Client: What is the target, and where does the binder sit?

Consultant: It is a 4'-phosphopantetheinyl transferase domain-containing protein from Bacillaceae. The site is mostly a face of beta strands, with neighbouring loops and part of a helix.

Client: Here is the target sequence: MISVGIDLVDIERFKLALSRSGELFVSRILTTYEVEKYDSHQWAILFSAKECVIKIIKQLPKGFCLKDIQVDILPNNELLVTLRDPLYRQIDLPTNSVRGTYKKFKDCIVTHLIL

And the starting design, a helical minibinder of 76 residues: GPLTKLEEERLPVRLIDLAARNIRTPEDYAFVSRLATDFMELDLSLEQVASRLVRFFRTRNPGLARRVRRIYRDSQ

In silico complex, binder last:
Amino acid sequence: MISVGIDLVDIERFKLALSRSGELFVSRILTTYEVEKYDSHQWAILFSAKECVIKIIKQLPKGFCLKDIQVDILPNNELLVTLRDPLYRQIDLPTNSVRGTYKKFKDCIVTHLIL
Amino acid sequence: GPLTKLEEERLPVRLIDLAARNIRTPEDYAFVSRLATDFMELDLSLEQVASRLVRFFRTRNPGLARRVRRIYRDSQ
């Protein structure tokens, strides 16, 4: 079944959480690639995209980690989201990649993924 | 109590998310996917999102339509 994920992240609440838990947040949520490639002001977009994947998957496998999901920000507010092994091997999806978009909407980031 | 500004901004997304979790058919998928896209590109209001969801689902998934209607009413 093809599915839709949508998520909203409050930018200021995200920044506050980051300021309180920075290293712990980074180590649990972002891949090394994401930390090296993107600035902290973009991390809300990455997090929102990962939340969209969780909503699409519905049944998370044992041992699931948000670092199993890697997000690339593309031109024109587009996103490419890659499901890494072992996550991809543990779910029944037609592809290991998902496309979507994000938009800054007032004080929030809204992200939409389609599988 | 009245909703905060932030809670009001989040309601359209919550309604679309509710609908997405209740997709049953390819037609539901196409409709919800289009609604999400329109919401982001056209800055649809809460009323517009709720109205579109109710109109589409009232015969296809009456329970979902009632939940959307209730959430909208309670926000007013």
């Amino acid at each position: 079944m093809i599915s839709v994920g949508i998520d909203l992240v409050d930018i200021e609440r995200f920044k506050l959480a980051l300021s309180r838990s920075g290293e712990l947040f980074v180590s649990r949520i972002l891949t090394t690639y994401e930390v090296e490639k993107y600035d902290s002001h973009q991390w809300a977009i990455l997090f929102s995209a990962k939340e969209c994947v969780i909503k699409i998957i519905k049944q998370l496998p044992k041992g699931f980690c948000l670092k199993d999901i890697q997000v690339d920000i593309l031109p024109n507010n587009e996103l490419l989201v890659t499901l890494r092994d072992p996550l991809y091997r543990q779910i029944d999806l037609p592809t290991n990649s998902v496309r979507g978009t994000y938009k800054k909407f007032k004080d929030c980031i809204v992200t939409h993924l389609i599988l | 109590g009245p909703l905060t500004k932030l809670e009001e901004e989040r309601l359209p997304v919550r309604l679309i998310d509710l609908a997405a979790r209740n997709i049953r058919t390819p037609e539901d998928y196409a409709f919800v996917s289009r609604l999400a896209t329109d919401f982001m590109e056209l800055d649809l209001s809460l009323e517009q999102v709720a109205s579109r969801l109710v109109r589409f689902f009232r015969t296809r998934n009456p329970g979902l339509a009632r939940r959307v209607r209730r959430i909208y009413r309670d926000s007013q």

Consultant: Every structure and outcome here is computed by a model, not measured. Each mutant swaps binder residues and is compared with the current lead, initially that starting design.

Client: What about S33H? Ser33, in the second helix, only grazes the target's Val4, His112 and Ile114.

Consultant: It is predicted to be damaging. The model finds no reliable placement for the mutant, so the cause is uncertain, though a ring may be too bulky here.

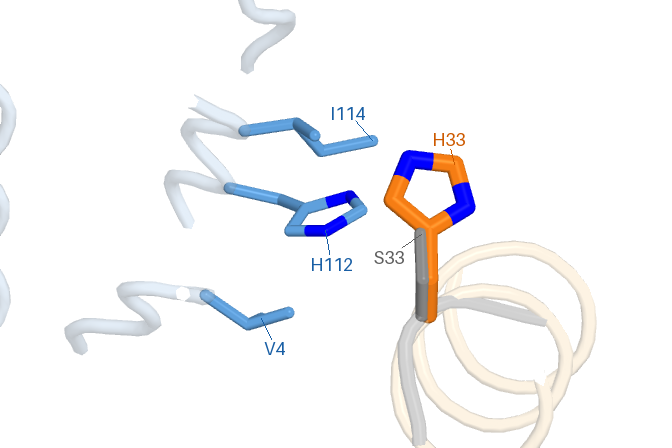
S33H overlaid on the earlier pose near target Val4, His112 and Ile114, with the old side chain gray, the new one orange and target residues blue. Dashes in these pictures mark polar contacts in a single prediction; the description keeps to bonds found in a majority of the models.

Client: And L6M? Leu6, in the first helix, rests on target Cys108.

Consultant: Computed binding is essentially unchanged. Met6 finds no lasting partner and binder Arg10 leaves target Leu8, suggesting that these contacts contribute little at this stage. The lead stays.

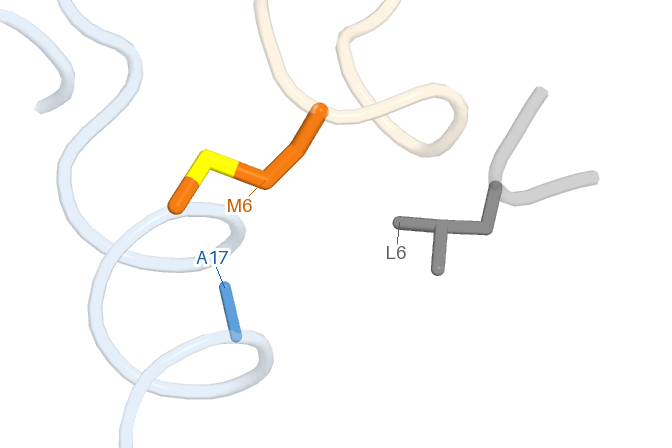
L6M near target Ala17, with the old binder overlaid on the new pose.

Client: How about L6Y/R10D/I23F? Leu6 meets target Cys108, Arg10 lies on target Leu8, and the loop residue Ile23 brushes target Val4.

Consultant: Computed binding goes down sharply, and no dependable pose emerges. An aspartate near the target's Asp10 could be repelled, but either new ring might also be responsible.

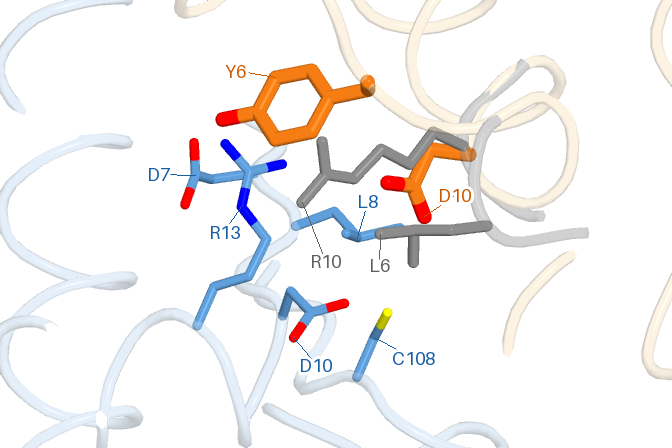
R10D and L6Y overlaid on the earlier pose near target Leu8, Asp10 and Cys108.

Client: What of V13Q/M40F/E41Q? Val13 covers target Ile6, Leu8 and Val110; Met40 covers target Tyr102, Lys103, Val110 and His112; Glu41 has no regular partner.

Consultant: The set is predicted to be damaging, with the binder's position left uncertain. Polar glutamine may suit the greasy patch poorly, or phenylalanine may fit less well than flexible methionine. The effects cannot be separated.

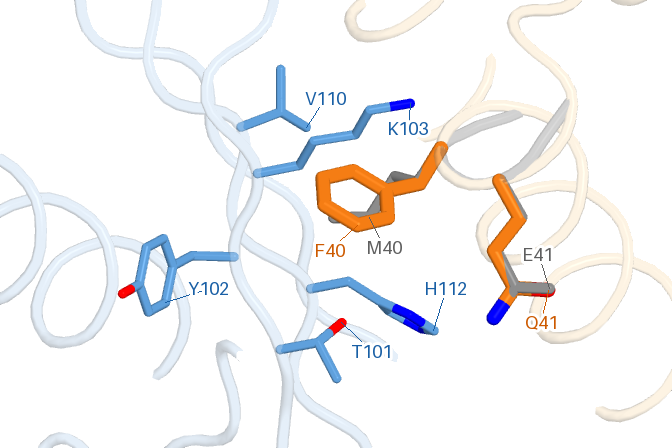
M40F and E41Q overlaid on the earlier pose near target Tyr102, Lys103, Val110 and His112.

Client: And R10Y, changing the arginine that lies against target Leu8?

Consultant: Computed binding goes up substantially, making this the current lead. Tyr10 keeps the Leu8 contact, and binder Ala20 gains a backbone hydrogen bond to target Ser3. An aromatic ring plausibly covers leucine well and may help seat the helix.

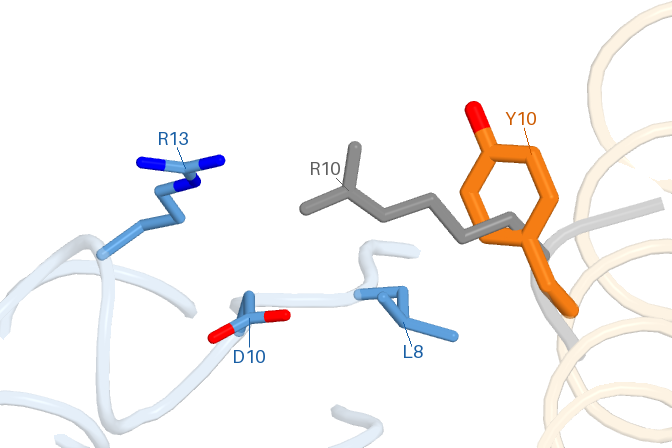
R10Y beside target Leu8, Asp10 and Arg13.

Client: What does A36I do? Ala36, in the second helix, sits against target His112.

Consultant: This swap is predicted to be damaging. Ile36 reaches target Val4 as well as His112, and binder Asp17 meets target Ile6. However, the Ala20 hydrogen bond goes, as does binder Val32's contact with Val4. The larger side chain probably displaces its neighbours.

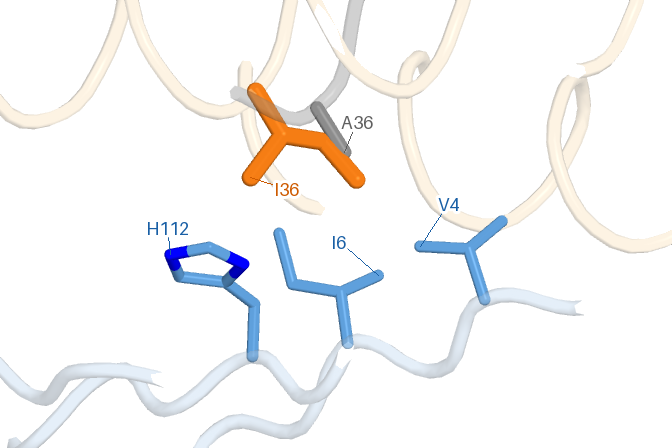
A36I beside target Val4, Ile6 and His112.

Client: And A20H? Ala20 touches target Val4 and makes that backbone bond to Ser3.

Consultant: Computed binding goes down steeply. No trustworthy pose remains to inspect, but a helix lying this close to the strand probably leaves no room for histidine.

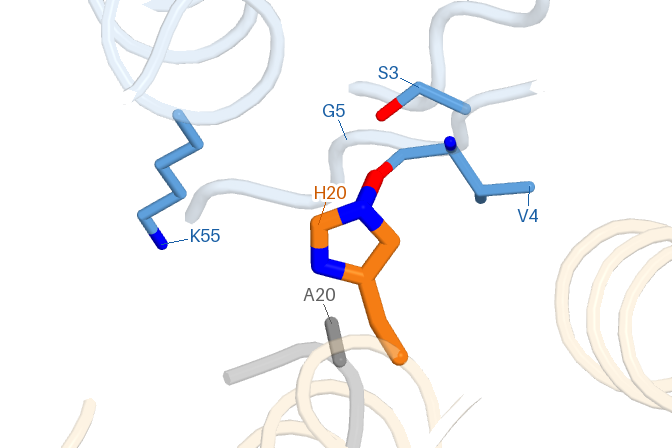
A20H near target Ser3, Val4, Gly5 and Lys55.

Client: How does E9R fare? Glu9, in the first helix, hardly reaches target Lys106.

Consultant: It is predicted to be advantageous and joins Tyr10 in the current lead. Arg9 lies against target Phe105 and Cys108, while binder Val13 adds target Asp7. Arginine's long chain and flat tip likely suit the aromatic ring, and its charge may suit nearby target Asp107.

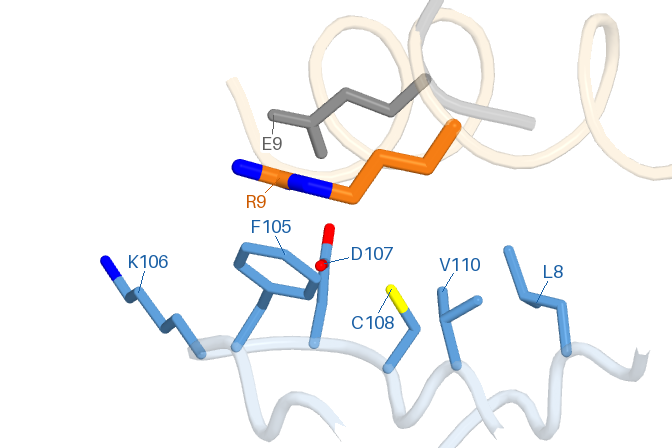
E9R beside target Phe105, Lys106, Asp107 and Cys108.

Client: What about L6F/R9H/A36L? Leu6 now touches target Leu8, Asp107 and Cys108, Arg9 touches target Phe105 and Cys108, and Ala36 meets target His112.

Consultant: Together they are predicted to be severely damaging, and the model cannot place the binder with confidence. Lost reach at position 9 or added bulk at 6 or 36 could each contribute.

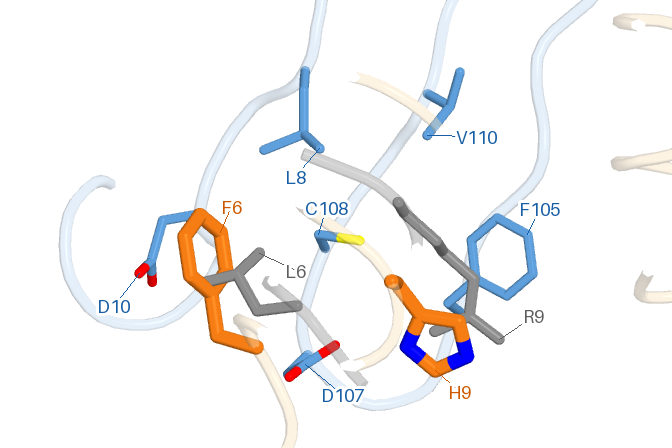
L6F and R9H near target Leu8, Phe105, Asp107 and Cys108.

Client: And D17G/Y29D/V32L? Asp17 forms a salt bridge with target Lys55, Tyr29 lies over target Ser3 and Val4, and Val32 also meets Val4.

Consultant: Computed binding goes down a long way. Gly17 just skims target Ile6, Asp29 contacts target Ile2, and Leu32 scarcely reaches Val4. The Lys55 bridge disappears, along with the Ala20 hydrogen bond and binder Asp43's bridge to target Lys103. Glycine may also loosen the helix, though no single swap can be blamed.

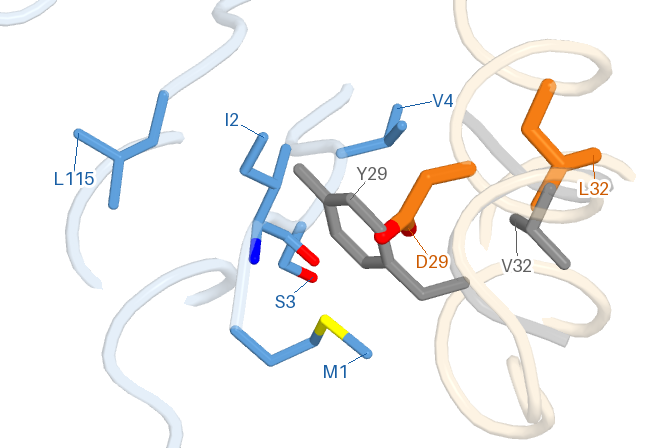
Y29D and V32L near target Ile2, Ser3 and Val4.

Client: What about Y29Q, again replacing the tyrosine over target Ser3 and Val4?

Consultant: It is predicted to be tolerated, without a clear gain, so the lead keeps tyrosine. Gln29 touches target Ile2 and Ile114 and hydrogen-bonds to the backbone of target Ser3 and Leu115. Its amide suits exposed backbone, but losses elsewhere, including the Ala20 bond, may cancel the benefit.

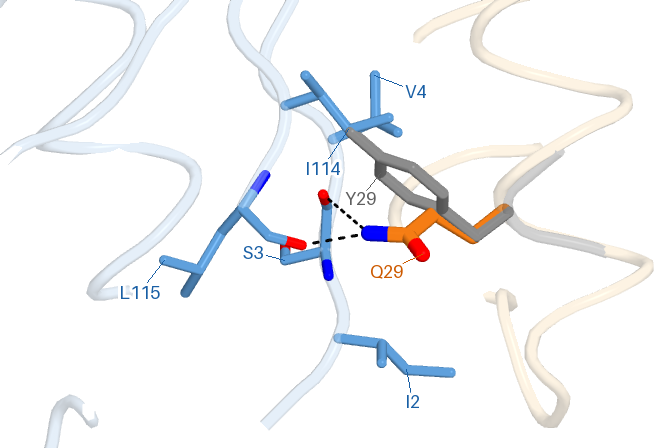
Y29Q near target Ile2, Ser3, Ile114 and Leu115, with the old binder overlaid on the new pose.

Client: And S33H in the current lead, where Ser33 lightly touches target Val4 and His112?

Consultant: Computed binding goes down here too. His33 does settle against target Ile114, so the contacts don't explain the drop. Both attempts suggest a preference for a small residue.

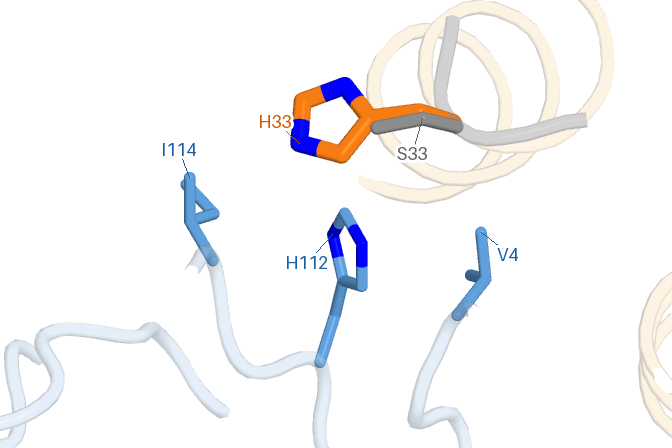
S33H beside target Val4, His112 and Ile114.

Client: How about L6I/I16L/R21L? Leu6 contacts target Leu8, Asp107 and Cys108, Ile16 rests on target Ile6, and Arg21 grazes target Ser3.

Consultant: The combination is predicted to be highly damaging. Binder Ile6 trades Leu8 for target Asp10 and adds a backbone hydrogen bond to Asp107. Leu16 keeps its partner, and Leu21 brushes target Lys58. The Ala20 bond and Val32's contact vanish, hinting at a shifted fit, though that hardly explains so large a fall.

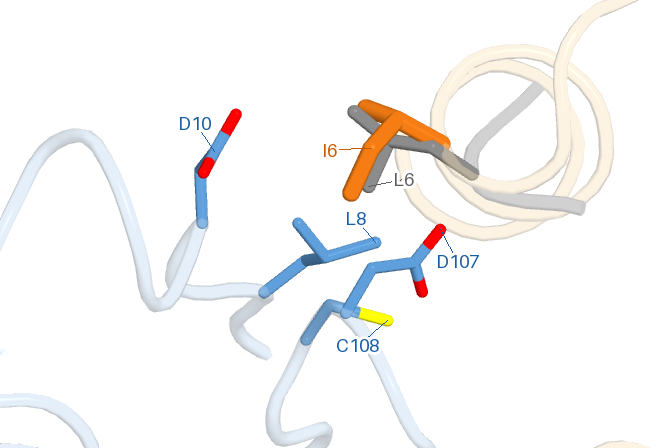
L6I beside target Leu8, Asp10, Asp107 and Cys108.

Client: And Y10R/D28E/Y29Q? Tyr10 now only skims target Leu8, Asp28 has no steady partner, and Tyr29 covers target Ser3 and Val4.

Consultant: Computed binding goes up, and this becomes the current lead. Arg10 forms a salt bridge with target Asp10, Glu28 stays free, and Gln29 again bonds to the backbone of Ser3 and Leu115. Binder Ile23 gains target Val4, while the Lys55 bridge is lost. Y29Q alone made little difference and tyrosine earlier beat arginine, so the gain may depend on the combination.

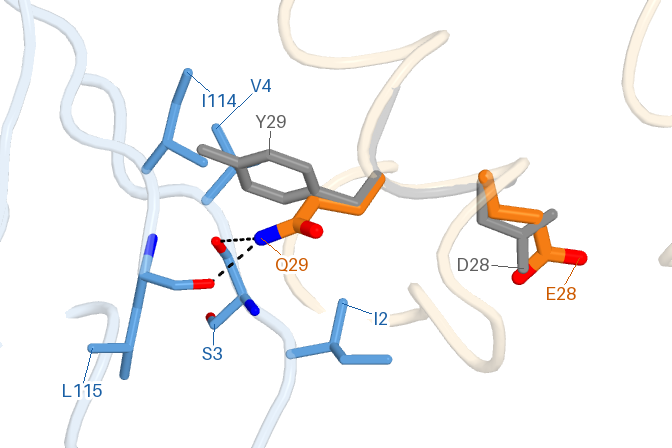
Y29Q and D28E near target Ile2, Ser3, Ile114 and Leu115, with the old binder overlaid on the new pose.

Client: What does I23T do? Ile23 now nestles against target Ile2 and Val4.

Consultant: It is predicted to be damaging. Thr23 holds neither partner, binder Pro26 leaves Ile2, and Gln29's hydrogen bond moves from Ser3 to Ile2. Smaller and more polar, threonine probably cannot cover this hydrophobic pair.

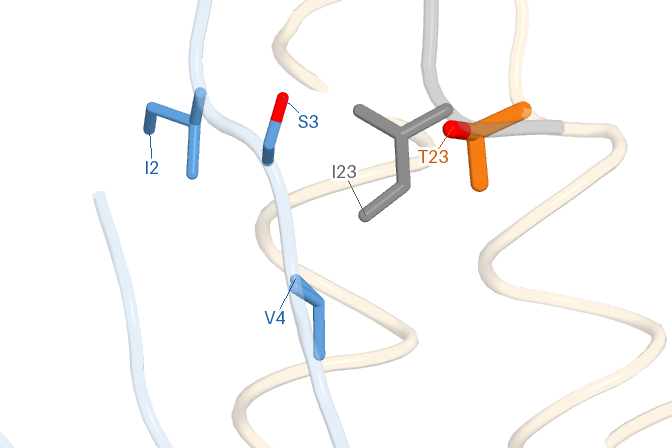
I23T near target Ile2, Ser3 and Val4.

Client: And L6V/R9H/A36L? Leu6 touches target Asp10, Asp107 and Cys108, Arg9 lies on target Phe105, and Ala36 on target His112.

Consultant: Computed binding goes down. Val6 loses Asp107, His9 has no stable contact, and Leu36 adds target Ile6. The Lys55 bridge returns, but the one to target Asp10 breaks. Shorter side chains at 6 and 9 or crowding at 36 could be the cause.

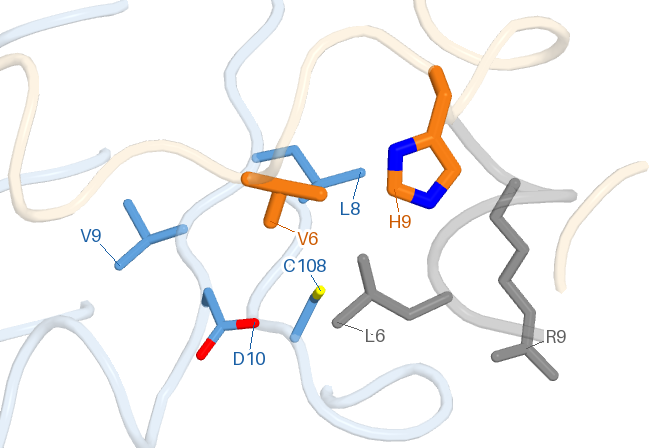
L6V and R9H near target Leu8, Asp10 and Cys108, with the old binder overlaid on the new pose.

Client: Which design comes out best overall?

Consultant: The one carrying E9R/D28E/Y29Q, with position 10 back to arginine. Its interface is modelled confidently, and its predicted binding is far above the start's.

Its sequence is: GPLTKLEERRLPVRLIDLAARNIRTPEEQAFVSRLATDFMELDLSLEQVASRLVRFFRTRNPGLARRVRRIYRDSQ

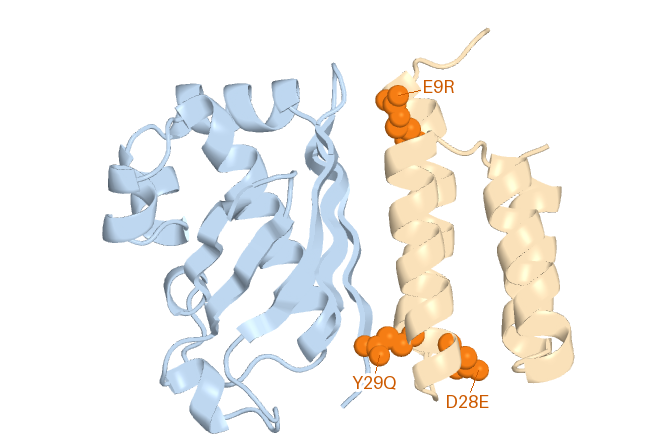
The final complex, with the target pale blue, the binder pale orange and side chains that differ from the start as orange spheres.

Client: So what does this target want from a binder?

Consultant: The predictions favor hydrophobic cover across the strands. Binder Val13 and Ile16 lie over target Ile6, Ile23 over target Ile2 and Val4, and Met40 over target Tyr102, Val110 and His112. Of these, only Ile23 is tested alone.

At the edges, they favor a long arginine at position 9 against target Phe105. Position 10 can use tyrosine against target Leu8 or arginine paired with target Asp10, depending on its neighbours. Gln29 offers hydrogen bonds to the target backbone, though it brings no clear gain alone, and the Lys55 bridge appears dispensable.

Where the helices lie close to the strands, the predictions favor small residues: Ala20, Ser33 and Ala36. Avoid extra bulk at those positions, even when it adds contacts, and avoid a smaller, polar side chain at 23.